The binder covers a surface of an Actinomycetes ASCH domain-containing protein that is made largely of proline-rich loops, with a short helical stretch and neighbouring strands. Nonpolar and aromatic side chains line much of it, and acidic residues lie along one side.

Target sequence: MTEPNDVPADDHLPDGPEPEADASEVDTAEVDAAVHEFWDTARHYAKLNAVPTYFGPTPLDSVPPPAWGFGATPEHNDELLALVLEGTKTATASAVWDYEAEDETLPEPGTLSIILDGEGRPRALIETTEVDLVPFDEVSEEHAFLEGEGDRSLEHWREVHERFFTEHATHDHGFIRDMPVVCERFKVLYSD

Starting design, a 64-residue minibinder: SKNNTEIKVELSYEGELIIIKIILNRNGIEEEMEIPASEKELAKEIIDDLIEFAKRFRIKLKFL

The binder initially meets this surface with its helix, an adjoining loop and its second and third strands. All structures and outcomes are computed, with the effect of each edit judged from a modelled interface and never measured. Edits are always to the binder, and each variant is built on and compared with the running best.

The first variant, p.Lys55Ser, leaves predicted binding about the same. Lys55, in the binder's helix, rests against target Glu108, and serine hydrogen-bonds to that residue instead. One modest contact seems to replace another, and the starting design remains the running best.

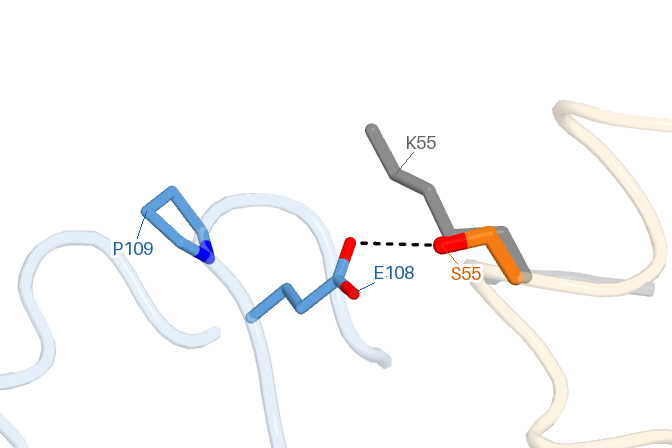
The p.Lys55Ser edit beside target Glu108 and Pro109, with the old side chain in gray, the new one in orange and target residues in blue. Throughout, dashed lines are the polar contacts of just the one model drawn; the discussion ignores those that don't recur across predictions.

Together, p.Phe53Asn and p.Arg58Glu underperform severely in silico and are discarded. The helical Phe53 lies against target Ala50, Val51 and Leu60, and Arg58, in the following loop, against target Pro66 and Thr111. The variant cannot be placed reliably on the target. Either the loss of an aromatic ring from a nonpolar patch or a charge reversal near acidic loops could be responsible.

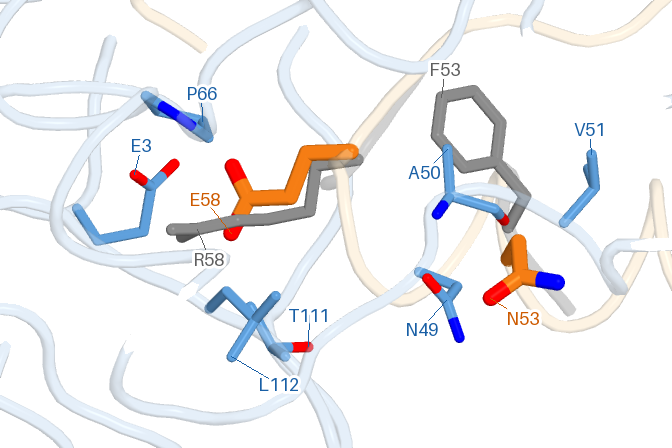
The p.Phe53Asn and p.Arg58Glu edits, overlaid on the earlier design's pose, with target Ala50, Val51, Pro66 and Thr111.

With p.Leu24Arg, the modelled interaction gets much weaker. Leu24 projects from the binder's second strand onto target Pro59, Leu60 and Val63, whereas the arginine variant finds no dependable binding position. This hydrophobic patch probably offers nothing to compensate a buried charge, and leucine stays.

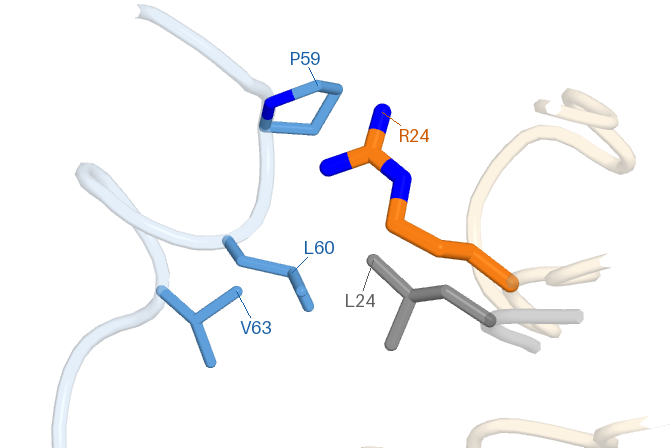
The p.Leu24Arg edit facing target Pro59, Leu60 and Val63.

The edit p.Lys60His makes little difference in silico. The binder's loop residue Lys60 forms a salt bridge with target Asp103, which histidine only grazes. The ion pair therefore appears dispensable, although the edit is not kept.

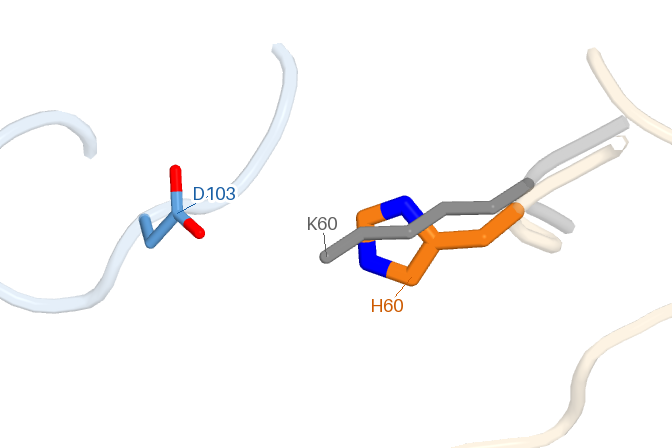
The p.Lys60His edit near target Asp103.

For p.Leu42Val, predicted binding is essentially unchanged. Neither leucine nor valine at this helical position makes lasting contact with the target, so shortening it has little to disturb. The running best keeps Leu42.

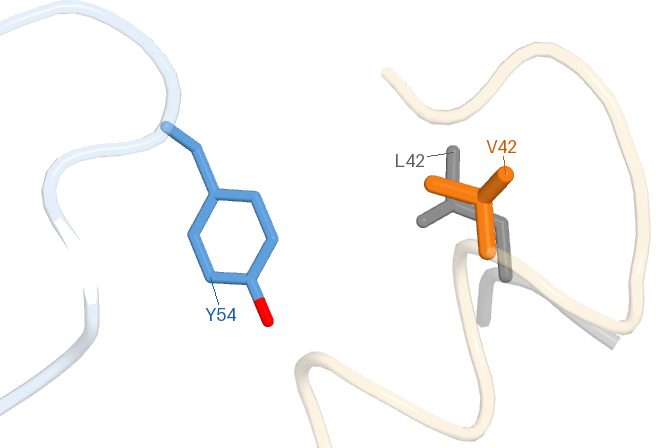
The p.Leu42Val edit with target Tyr54.

The edit p.Met33Phe is predicted to boost binding. Methionine, on the binder's third strand, reaches only target Thr58, while phenylalanine also covers Pro59 and Leu60. A broad, rigid ring plausibly buries more of the nonpolar patch that binder Leu24 already touches. This variant becomes the running best.

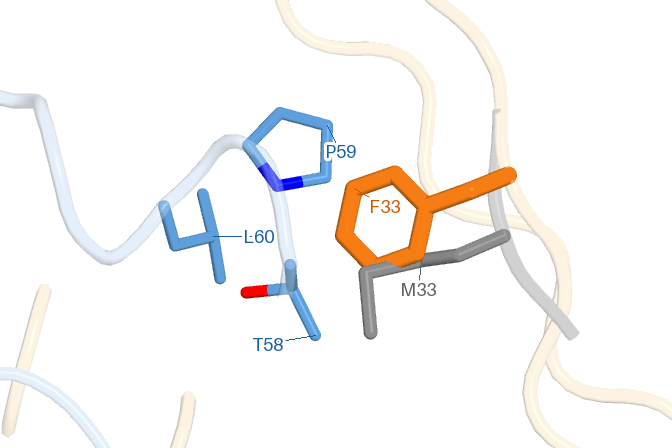
The p.Met33Phe edit against target Thr58, Pro59 and Leu60.

Introducing p.Lys55Phe is expected neither to help nor to hurt appreciably, and it is not adopted. Binder Lys55 now only brushes target Glu108 and Thr111, whereas the ring settles against both and against Gly110. Since lysine, serine and phenylalanine fare alike, this position seems to contribute little.

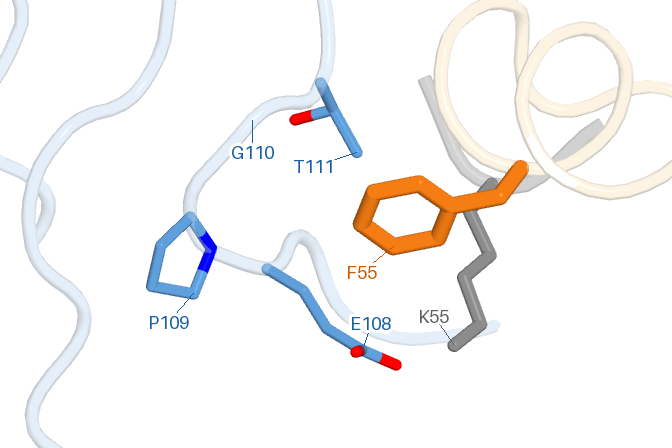
The p.Lys55Phe edit alongside target Glu108, Gly110 and Thr111.

Combining p.Phe57Leu with p.Arg58Asn weakens the modelled interaction. Phe57, at the end of the binder's helix, nestles among target Trp39, Pro64, Pro65 and Leu112. Leucine keeps the prolines and adds Val63 but loses Trp39 and Leu112. Binder Asn58 still touches target Thr111, while trading arginine's hydrogen bond to Ser113 for one to the Thr105 backbone. An underfilled pocket is a plausible cause, but the edits are not separated, and both are dropped.

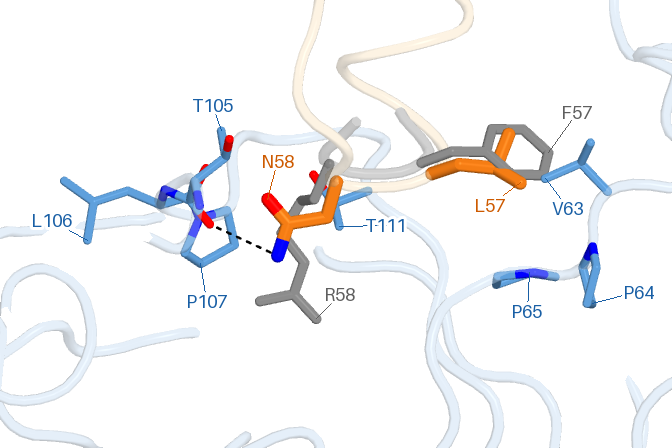
The p.Phe57Leu and p.Arg58Asn edits with target Val63, Pro64, Pro65, Thr105 and Thr111.

The p.Leu50Tyr variant underperforms in silico and is set aside. Leu50, in the binder's helix, makes only glancing contact with target Leu60, while tyrosine presses against both Val51 and Leu60. These added contacts do not explain the decline, though a bulkier, more polar residue may sit poorly between the helix and the target.

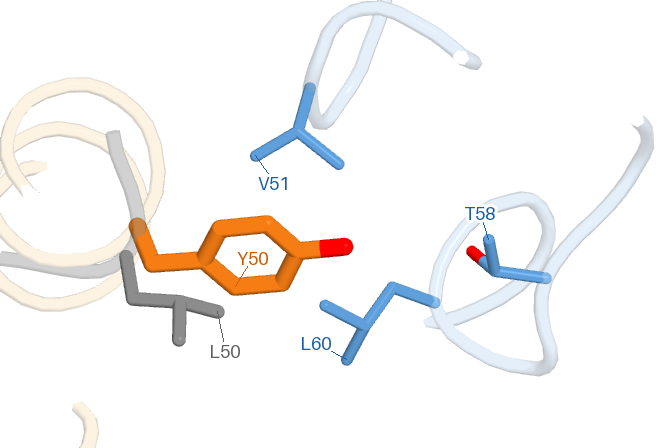
The p.Leu50Tyr edit near target Val51, Thr58 and Leu60.

The pair p.Arg26Lys and p.Phe57Met is predicted to diminish binding. On the binder's second strand, Lys26 gives up arginine's contact with target Val63. Binder Met57 retains target Trp39, Pro64 and Pro65 but, like leucine, misses Leu112. Binder Phe33 also slips from target Pro59 and Leu60 toward Phe55. The cost cannot be assigned to either edit, and neither is retained.

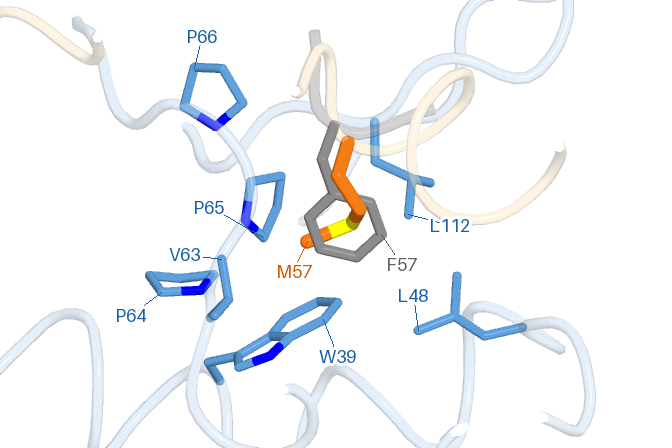
The p.Phe57Met edit among target Trp39, Pro64, Pro65 and Leu112.

Making p.Ile46Val and p.Leu50Glu together is expected to hurt greatly, so the running best stands. In the binder's helix, Ile46 leans on target Tyr54 and Phe55, and Leu50 lies at the edge of target Leu60. No trustworthy complex emerges for the variant. A carboxylate in nonpolar surroundings could be costly, but this pair cannot distinguish that effect from the shortening at position 46.

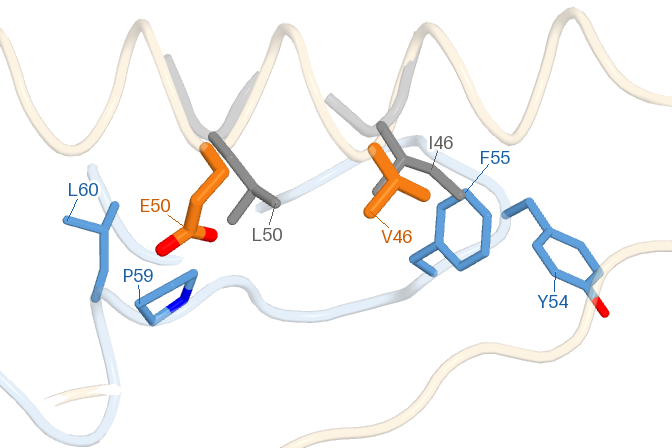
The p.Ile46Val and p.Leu50Glu edits with target Tyr54, Phe55, Pro59 and Leu60.

A variant carrying p.Leu24Lys and p.Leu42Ala underperforms by a wide margin in silico and is rejected. Binder Lys24 keeps target Leu60 but loses Pro59 and Val63, while binder Ala42 comes to rest on target Tyr54. Binder Phe33 again leaves target Pro59 and Leu60. The earlier arginine result makes the charge at position 24 the likelier cause, although alanine is not tested alone.

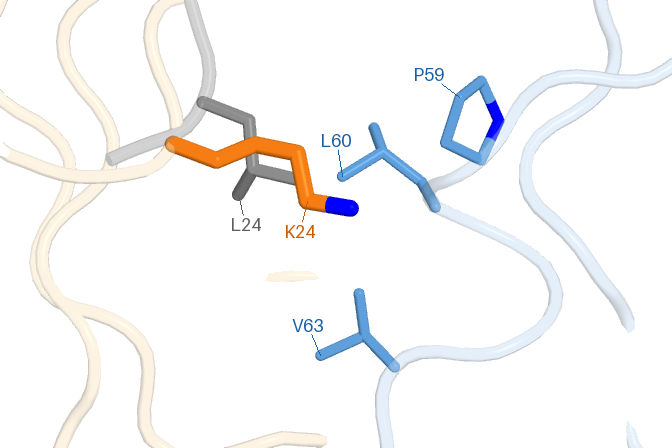
The p.Leu24Lys edit facing target Pro59, Leu60 and Val63.

With p.Ser1Lys and p.Ile46Val, the modelled interaction gets much stronger. Binder Ser1 scarcely reaches target Glu104, but Lys1 lies against target Trp68 and hydrogen-bonds to Glu104 through its backbone. Binder Lys2 and Asn3 gain hydrogen bonds to the backbones of target Glu102 and Pro64, respectively. Meanwhile, binder Val46 contacts target Thr53 in place of Tyr54 and Phe55.

Lysine's long, positively charged side chain suits an aromatic ring beside an acidic loop and may anchor the N-terminus, though neither edit is isolated. Valine's presence here also suggests that Glu50 was the greater liability in the earlier pair. Both edits enter the running best.

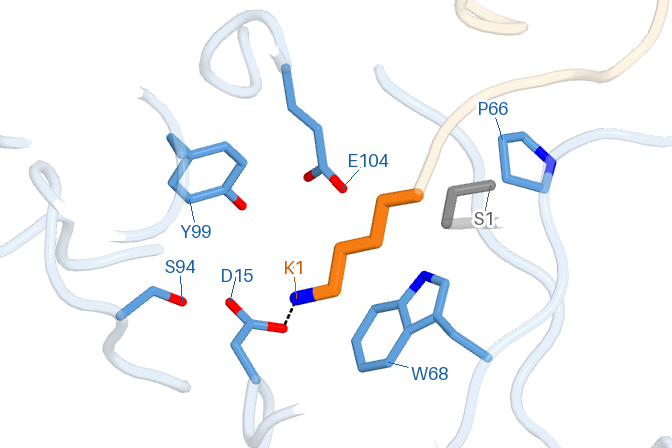
The p.Ser1Lys edit with target Trp68, Tyr99 and Glu104.

The combination of p.Lys1Ser and p.Asn4Gly is predicted to diminish binding sharply and is not carried forward. Binder Ser1 holds neither target Trp68 nor Glu104, and binder Lys2 loses its hydrogen bond to target Glu102. Position 4 has no persistent target contact as either residue. This supports an anchoring role for Lys1, although glycine could also loosen the N-terminal loop.

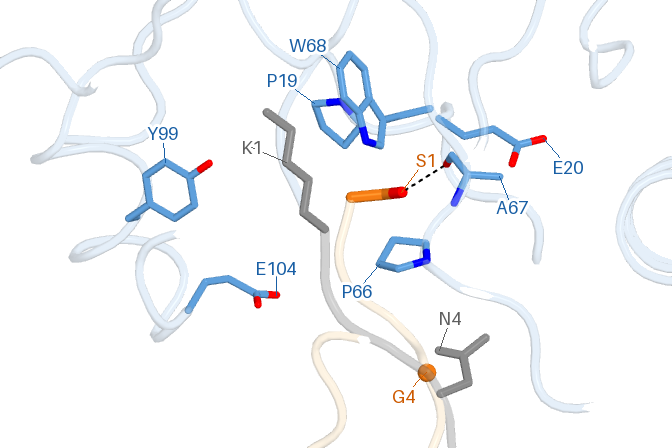
The p.Lys1Ser and p.Asn4Gly edits with target Trp68, Tyr99 and Glu104.

Pairing p.Glu31Asp with p.Phe57Gln makes the modelled interaction far weaker. Asp31, on the binder's third strand, stays against target Pro59 and adds a hydrogen bond to Thr58. Binder Gln57 touches target Trp39 and Pro65 and bonds to the Val63 backbone, but loses Pro64 and Leu112. Binder Leu24 also parts from target Pro59 and Val63. The new hydrogen bonds seem a poor exchange for nonpolar burial, though each edit's share is unknown, and both are discarded.

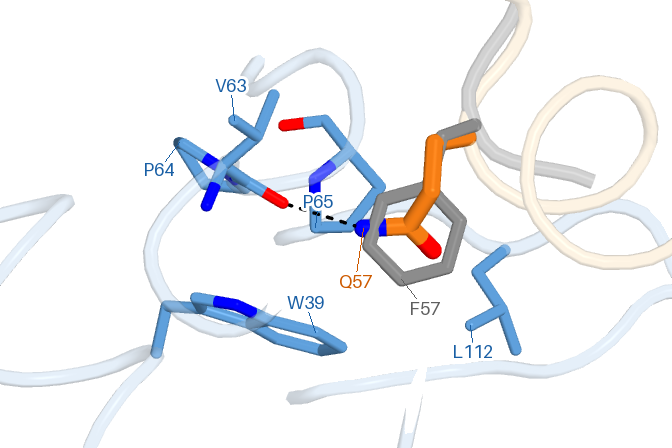
The p.Phe57Gln edit among target Trp39, Val63, Pro64, Pro65 and Leu112.

On its own, p.Glu31Ile is expected to hurt substantially. Isoleucine keeps glutamate's contact with target Pro59 and adds Leu60, but the binder shifts on the surface. Binder Ile7 loses target Leu60, binder Leu24 loses target Pro59, and binder Arg26 no longer hydrogen-bonds to the Pro59 backbone. The local gain apparently comes at the expense of the wider fit, so Glu31 remains.

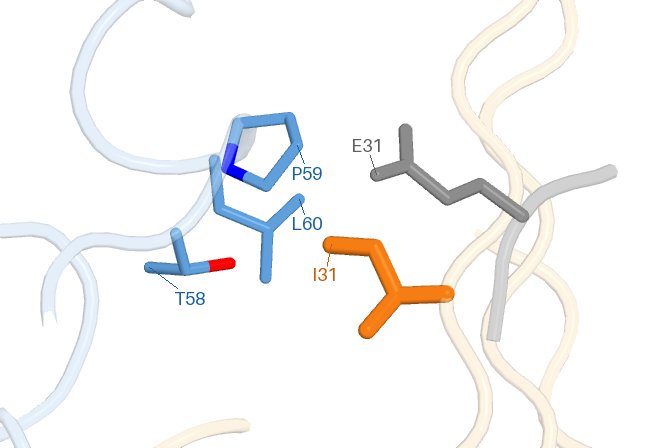
The p.Glu31Ile edit beside target Thr58, Pro59 and Leu60.

The p.Arg56Ile variant underperforms in silico. From the binder's helix, Arg56 forms a salt bridge with target Glu127 and a hydrogen bond to the Gly110 backbone. Isoleucine preserves the packing and backbone hydrogen bond with target Leu112 but cannot supply either side-chain bond, and the binder's N-terminal contacts rearrange. Losing arginine's polar interactions probably accounts for the decline, and the edit is dropped.

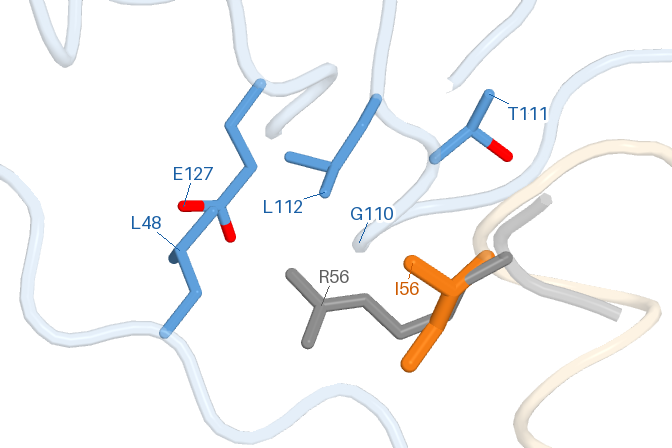
The p.Arg56Ile edit with target Gly110, Leu112 and Glu127.

The best design overall carries p.Ser1Lys, p.Met33Phe and p.Ile46Val. It far outperforms the starting design in silico, and its interface is predicted with confidence.

Final design: KKNNTEIKVELSYEGELIIIKIILNRNGIEEEFEIPASEKELAKEVIDDLIEFAKRFRIKLKFL

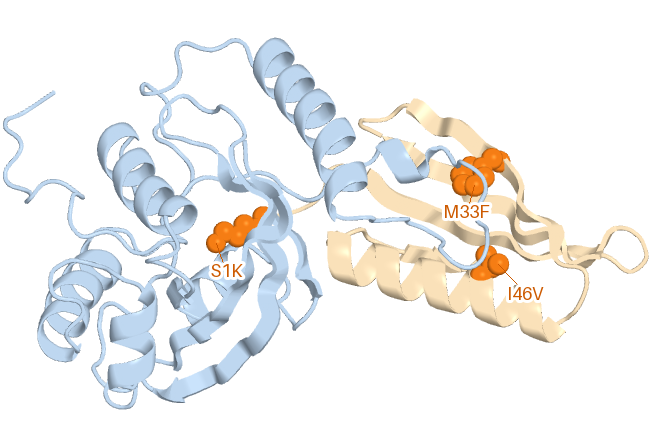
The whole final complex, with the target in pale blue, the binder in pale orange and the side chains that differ from the start as orange spheres.

On this target, the predictions favor a nonpolar centre bordered by well-placed polar contacts. Target Pro59, Leu60 and Val63 are best covered by binder Leu24, with the Phe33 ring alongside. Evidence from paired edits also favors aromatic residues at binder position 53, against target Ala50 and Leu60, and at position 57, spanning target Trp39, Pro64, Pro65 and Leu112. At the border, the predictions favor binder Arg56 reaching target Gly110 and Glu127 and, less directly, binder Lys1 beside target Trp68 and Glu104. The binder's Arg26, Glu31 and Arg58 are best retained, and valine is accommodated at position 46.

Binder positions 42, 55 and 60 tolerate the single edits tried. The predictions disfavor a positive charge at position 24, tyrosine and probably glutamate at 50, isoleucine at 31, and probably smaller or polar residues at 53 and 57. Extra local contact is favored only where it adds to the central packing without displacing it.